# Mutating a minibinder against a Flavobacteriaceae HTH psq-type domain-containing protein

The target was an HTH psq-type domain-containing protein from Flavobacteriaceae.

Target sequence: MNTGKKSYQKVTLETKLFVVDQILNGQVSTNFASKKYDVPRTTISYWIRKYSTLVQQNTGMSKNDEIKV

Starting binder: SPPLPSAEDIRIARGLVRRTLEAVERNPDISKSEVKRMLRRALKYVSFDVLLELIIEQADNYPEEVTFIVFDALDDIMDD

The predicted pose of the binder on its target:
């Protein structure tokens, strides 16, 4: 029975950043990522809001070394 | 056409979001049905998208396991 409710599983920061990067680069949708990683679509939205700046710094989209948290 | 939320509607919904997050923090074994009921109360004042933004606004103030419970309940409502 894996319909309806997703249980909390701790996700590493590395995985969150990878997922956000794939979405920001248009490689996957939020719905696809939600199904692949078994997390709510609303959690994916939260990760995007929280980590998009850090993802851009890690991928070299920005020349700034400064990390905003 | 649905009415746009007033500033008062947003204030009420923001308060309901805070109370929902606090209730989950106090009782992590809270049922999904109970969390959904609290979120549906907020949906009487604001749209789904506004409610999501209000939760995201406050999420960093709470442990991940708390916010996951609230986001999971909201995601379930999306399919209703």
């Amino acid at each position: 029975m894996n319909t309806g409710k997703k249980s909390y599983q701790k996700v590493t920061l590395e995985t969150k950043l990878f997922v956000v990067d794939q979405i920001l680069n248009g490689q996957v949708s939020t719905n696809f990522a939600s199904k692949k990683y078994d997390v709510p679509r609303t959690t994916i939205s939260y990760w995007i809001r929280k980590y998009s700046t850090l993802v851009q710094q890690n991928t070299g989209m920005s020349k700034n070394d400064e990390i905003k948290v | 056409s649905p009415p746009l939320p007033s500033a008062e509607d947003i204030r009420i919904a923001r308060g309901l979001v805070r109370r929902t997050l606090e209730a989950v923090e106090r009782n992590p074994d809270i049922s999904k049905s109970e969390v959904k009921r609290m979120l549906r109360r907020a949906l009487k004042y604001v749209s789904f998208d506004v409610l999501l933004e209000l939760i995201i606004e406050q999420a960093d103030n709470y442990p991940e396991e708390v916010t996951f419970i609230v986001f999971d309940a909201l995601d379930d409502i999306m399919d209703d």

No affinity measurements back up what follows: the structures and outcomes are all computed predictions.

## Round 1

Giving the binder S33D+I56F resulted in better predicted binding. On binder helix 3, I56 had rested against target Y46 and R49, and phenylalanine reached S45 as well. Position 33 had no stable target contact either way, so the larger ring was the likelier contributor, though it was not tested alone. This variant became the incumbent, the design to beat.

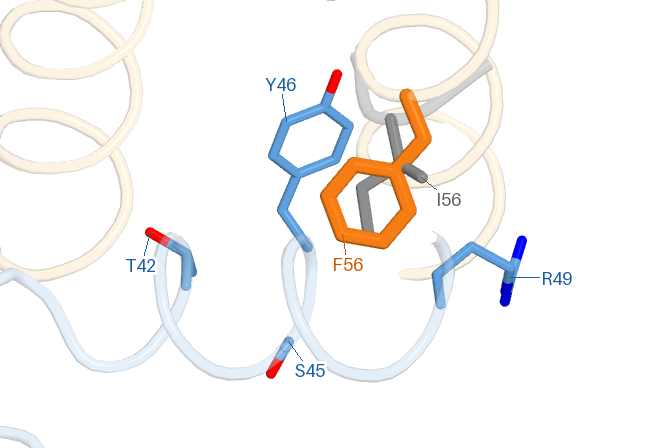
I56F with target T42, S45, Y46 and R49, showing the old side chain in gray, the new in orange and the target in blue. Each close-up shows one of several predicted models, with close polar atoms joined by dashes; the text counts only contacts that most of the models share.

## Round 2

The consequence of E53Q+F68W+D75E+M78L was much weaker predicted binding. Binder Q53 reduced a salt bridge with target R49 to a hydrogen bond, and W68 reached target V11 and T43 but left K6. Binder E75 gained a salt bridge to K6 while losing the hydrogen bonds to target T42, and L78 only grazed target R41. Any of these shifts could have mattered, and none was kept.

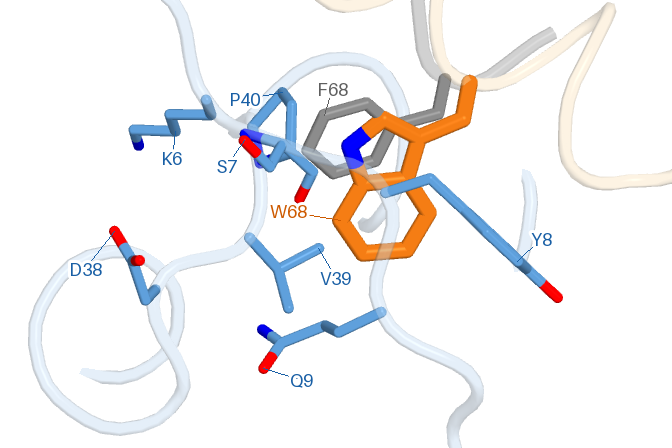
F68W with target K6, S7, Y8, V39 and P40.

## Round 3

The F48K+L52E variant was predicted to bind more tightly than the incumbent, and replaced it. The contacts did not explain why. Position 48 had no lasting partner, E52 only brushed target T42 and S45 where leucine had packed against T42, and binder M78 came off target R41.

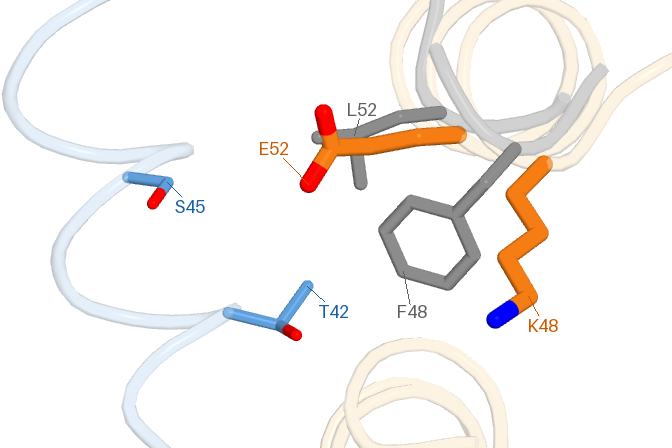
L52E and F48K with target T42 and S45.

## Round 4

Introducing F56E+E65D led to a predicted loss of binding, so the incumbent stayed. Binder E56 formed a salt bridge with target R49, but binder E53 lost its own, and the ring's packing against target T42 and S45 disappeared. Binder D65 still touched target Y8. The variant seemingly gave up packing merely to relocate a charge pair.

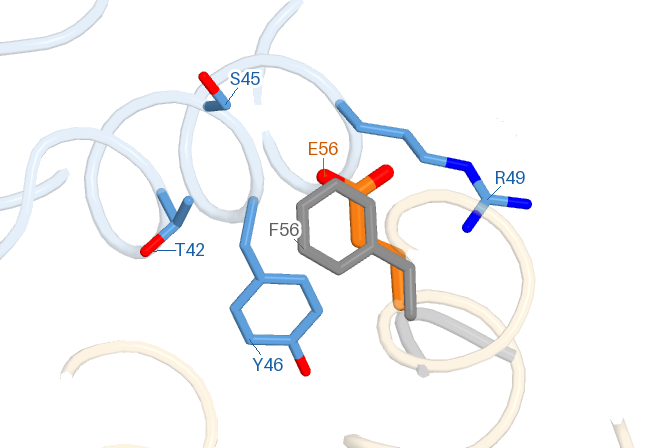
F56E with target T42, S45, Y46 and R49.

## Round 5

The predicted effect of E65H+F68Y was roughly preserved binding. On binder helix 4, H65 stayed against target Y8, while Y68 kept most of the ring's packing and hydrogen-bonded to the target S7 backbone. That bond may have offset the contacts with target K6 lost at binder positions 68 and 72. Neither mutation was adopted.

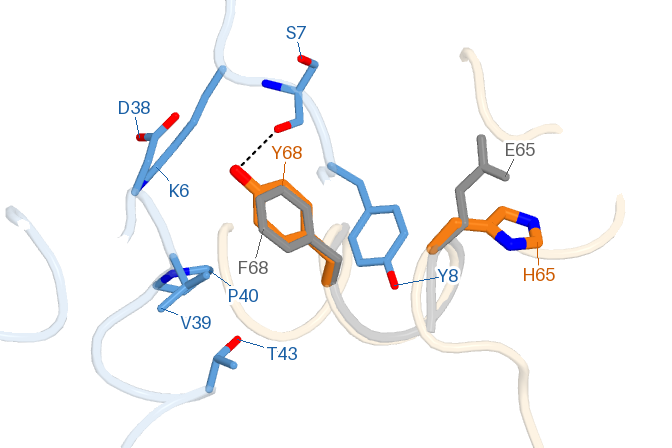
F68Y and E65H with target K6, S7, Y8, V39 and P40.

## Round 6

With E52F+F56Y+E57T+E64V, the modelled complex was less tight than the incumbent's, and the set was dropped. Both new rings packed against target Y46 and R49, while T57 lost only a marginal contact. Binder V64, however, could supply neither the glutamate's hydrogen bond to target Y8 nor its salt bridge to K16, which plausibly outweighed the added packing.

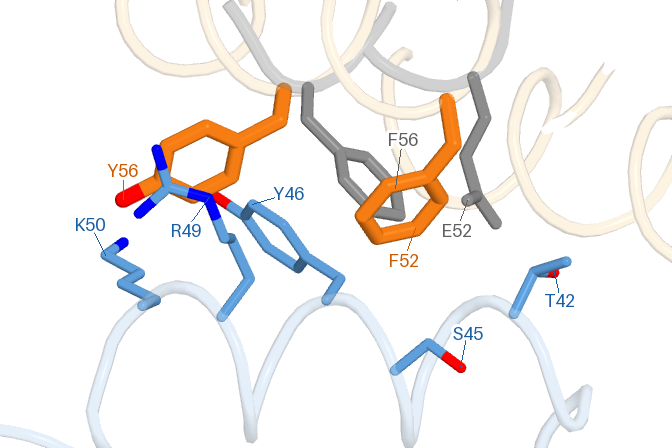
F56Y and E52F with target T42, S45, Y46, R49 and K50.

## Round 7

Taking on K32F+F68L cost the binder a great deal of predicted affinity, and both were discarded. Binder F32 lost the lysine's hydrogen bond to the target G4 backbone. Binder F68 had spanned target K6, S7, Y8, V39 and P40, whereas leucine touched only Y8 and T43. A broad ring probably bridged those two target loops better than a small branched side chain.

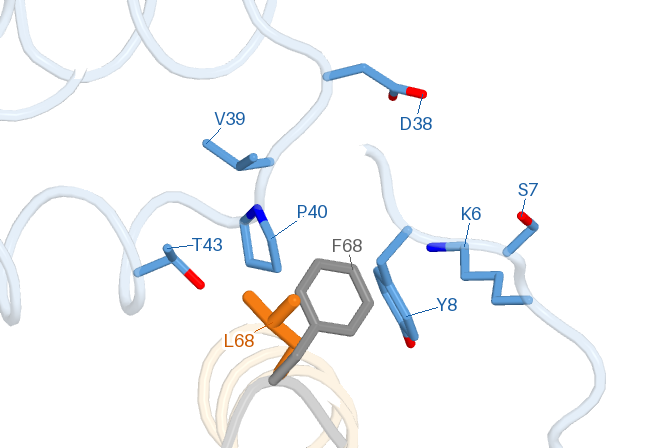
F68L with target K6, S7, Y8, V39, P40 and T43.

## Round 8

The result of P28I+A59L+E64M+I69M was greatly weakened predicted binding, leaving the incumbent in place. No reliable bound arrangement emerged, so the new contacts were unknown. Previously, binder P28 and I69 had engaged target K5, A59 had sat against target Y46, and E64 had bonded to target Y8 and K16. Losing that glutamate's charge was one possible cause among several.

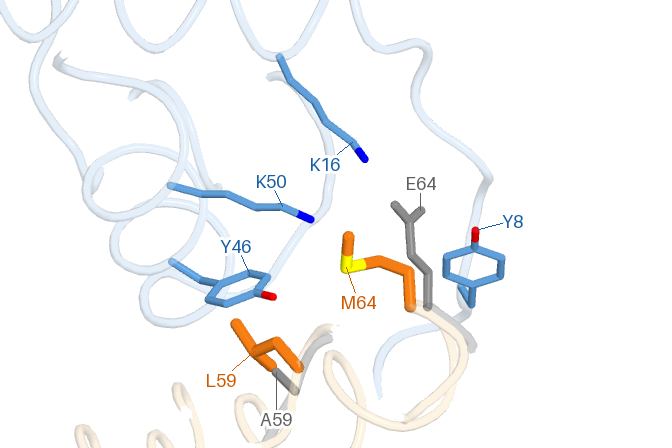
E64M and A59L laid onto the earlier pose, with target Y8, K16, Y46 and K50.

## Round 9

The K44R+D49P+E65Y+T67A variant was computed to bind more tightly than the incumbent, and all four mutations were carried forward. Only position 65 steadily touched the target, lying against Y8 before and after. Tyrosine may have suited that aromatic neighbour, or the other mutations may have helped the binder's fold; the contacts could not settle it.

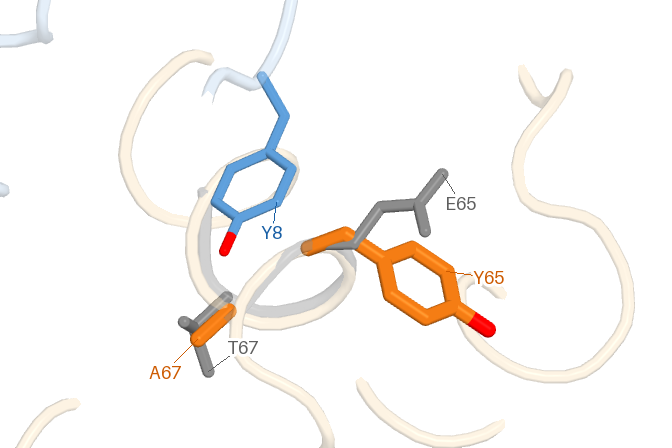
E65Y and T67A with target Y8.

## Round 10

Adding I30E+K36H lowered predicted binding, and the pair was set aside. Binder loop positions 28 and 30 lost their backbone hydrogen bonds to target K5, and binder I69 came away from it too. Position 36 had no stable target contact, which pointed tentatively to a disturbed loop.

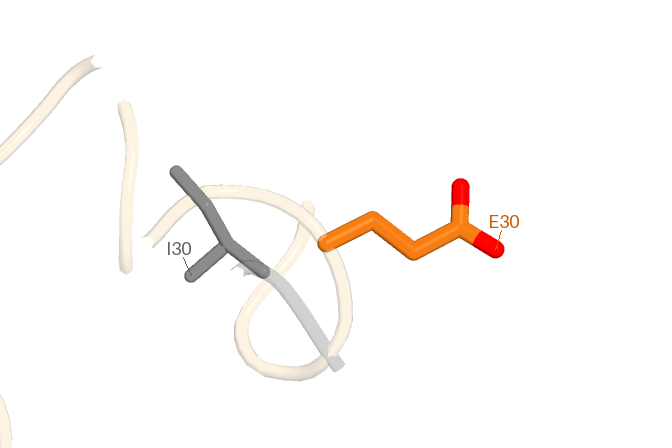
I30E, with no target residue close enough to draw.

## Round 11

The computed consequence of E52A+F56E+E64D+Y65N was weaker binding, so nothing was kept. As in round 4, binder E56 paired with target R49 while E53's salt bridge vanished. The shorter D64 still reached target K16 but no longer hydrogen-bonded to Y8, suggesting that length mattered as well as charge. Binder N65 remained on Y8, and A52 lost only glancing contacts.

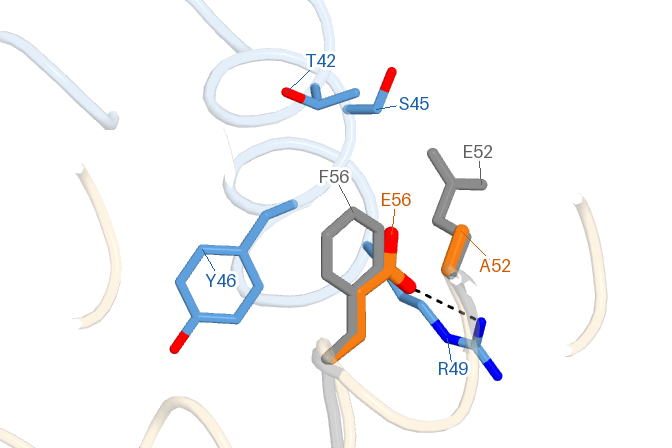
F56E and E52A with target T42, S45, Y46 and R49.

## Round 12

The E53D+D76S variant was predicted to hold the target less tightly than the incumbent, which stayed. Binder D53 retained the salt bridge to target R49, and S76 gave up just a faint touch on target T3. Binder F71 traded its backbone hydrogen bond to target T42 for packing, but the contacts offered no clear explanation.

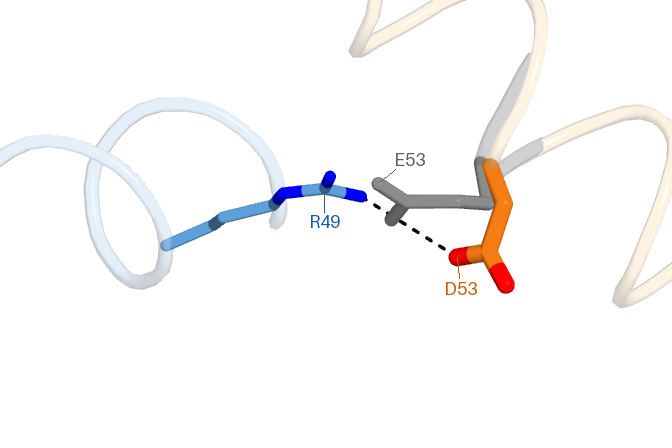
E53D with target R49.

## Round 13

Putting D29G+F68Q into the binder reduced predicted binding, and neither was retained. Binder Q68 kept target Y8 and P40 but lost K6, S7 and V39, again consistent with a need for the ring. Glycine may also have loosened the binder loop, since neighbouring I30 lost its backbone hydrogen bond to target K5.

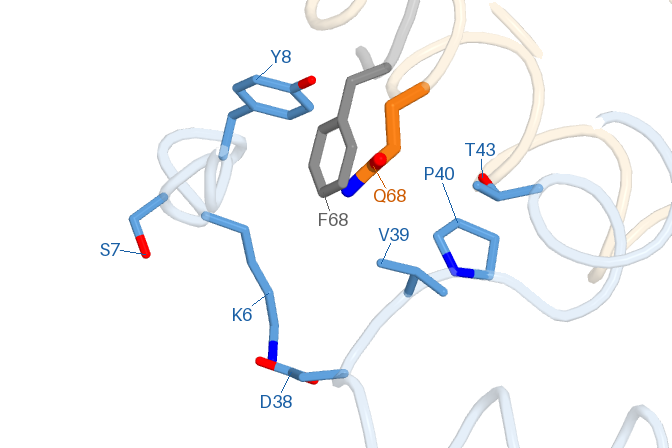
F68Q with target K6, S7, Y8, V39 and P40.

## Round 14

The effect of D33A+F56I+Y65E+F68M was sharply weakened predicted binding, and the incumbent stood. Binder M68 covered target Y8, V39 and P40 but missed K6 and S7, and several contacts with target K5 disappeared. Positions 56 and 65 also reverted to their starting residues, with I56 losing target S45, so methionine could not be blamed alone.

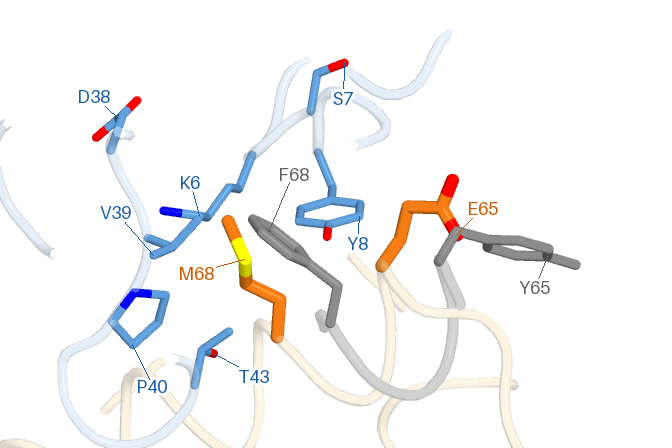
F68M and Y65E with target K6, S7, Y8, V39 and P40.

## Round 15

With E64Y+D75I, the predicted complex was far weaker than the incumbent's, and the variant was dropped. It could not be placed on the target with confidence. Binder E64 had formed a salt bridge with target K16, and D75 had held both the side chain and backbone of target R41. Removing both acids probably cost important anchors on this basic surface.

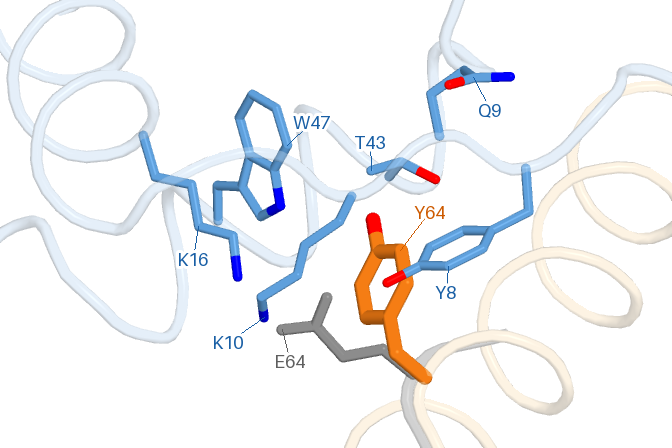
E64Y laid onto the earlier pose, with target Y8, Q9, K10, K16, T43 and W47.

## Round 16

Installing D29L+E57W+L74N+D75N brought a large predicted loss of binding, so the incumbent remained. Again there was no trustworthy pose to inspect. Binder D29 and E57 had been peripheral, whereas L74 had leaned on target T42 and D75 had paired with target R41. Asparagine removed hydrophobic surface from one and charge from the other, making those the likelier causes.

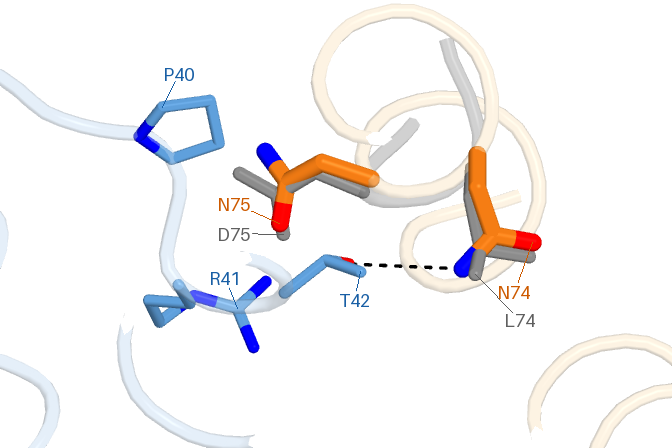
D75N and L74N with target P40, R41 and T42.

## Round 17

The outcome of F56Y+I69D was essentially unchanged predicted binding. Binder Y56 preserved the ring's packing and added a hydrogen bond to the target T42 backbone, while D69 exchanged packing against target K5 for a salt bridge. Binder D75 lost its bond to the target R41 backbone, so gains and losses may have cancelled. The incumbent was kept.

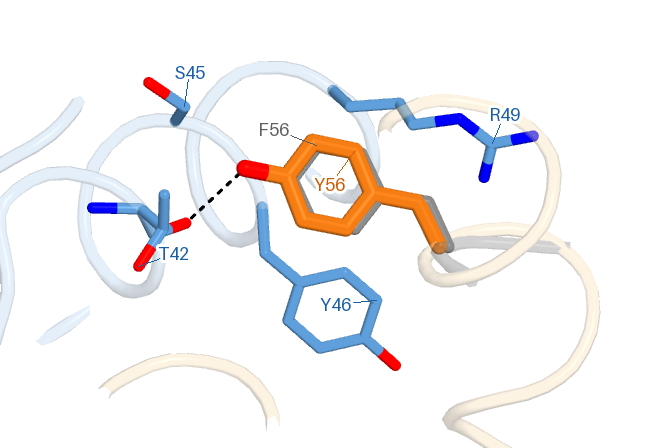
F56Y with target T42, S45, Y46 and R49.

## Round 18

The D60G+D79L variant was modelled as binding less tightly than the incumbent and was not adopted. Binder G60 had no side chain to hydrogen-bond with target Y46 or pair with K50, and may have destabilised helix 3. Binder L79 still touched target R41, but without a salt bridge. Either missing acid could have contributed.

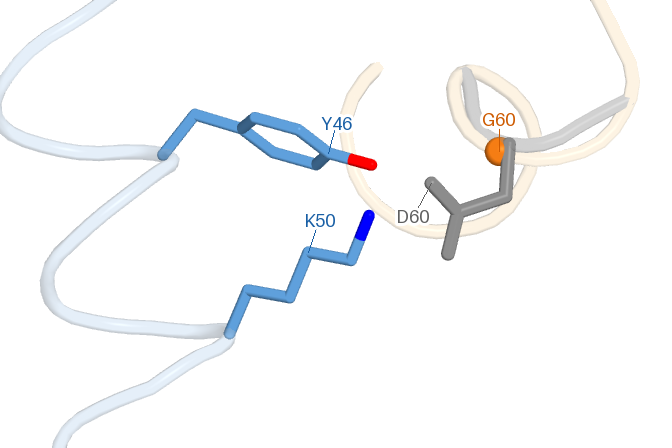
D60G with target Y46 and K50.

## The final design

The best design came from round 9 and carried S33D+K44R+F48K+D49P+L52E+I56F+E65Y+T67A. Its predicted binding was far better than the starting binder's, and its interface was modelled with confidence.

Final sequence: SPPLPSAEDIRIARGLVRRTLEAVERNPDISKDEVKRMLRRALRYVSKPVLEELIFEQADNYPEYVAFIVFDALDDIMDD

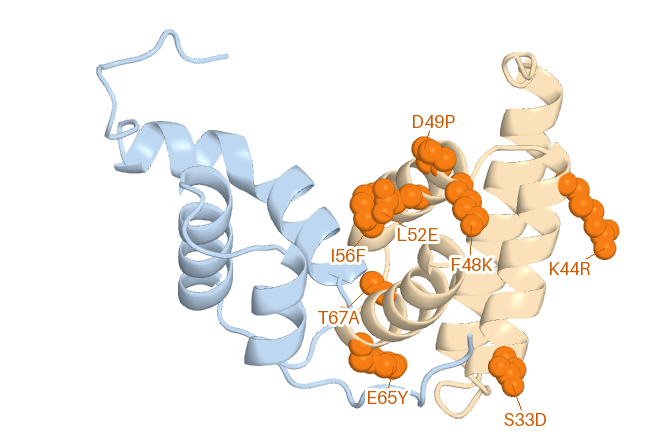
The whole final complex, with the target in pale blue, the binder in pale orange and side chains that differ from the start as orange spheres.

## What this target wants from a binder

The predictions favored aromatic rings at binder position 56, against target S45, Y46 and R49, and at 68, between the target loops carrying Y8 and P40. Phenylalanine served at both, and variants with tyrosine could match it. Binder Y65 on target Y8, F71 on target T43 and Y46, and L74 on target T42 added packing, though their individual worth was untested.

Around that core, the predictions favored acids facing the target's basic residues: binder E53 with R49, D60 with K50, E64 with K16, and D75 and D79 with R41. They also leaned toward keeping the binder loop at 28–30 against target K5.

The changes to avoid, by these predictions, were glutamate at 56; leucine, methionine, glutamine or tryptophan at 68; and removal of the interface acids, especially at 64 and 75. Even variants that swapped one of those acids for the other kind fared worse. Every round combined mutations, so these preferences were inferred from patterns across variants.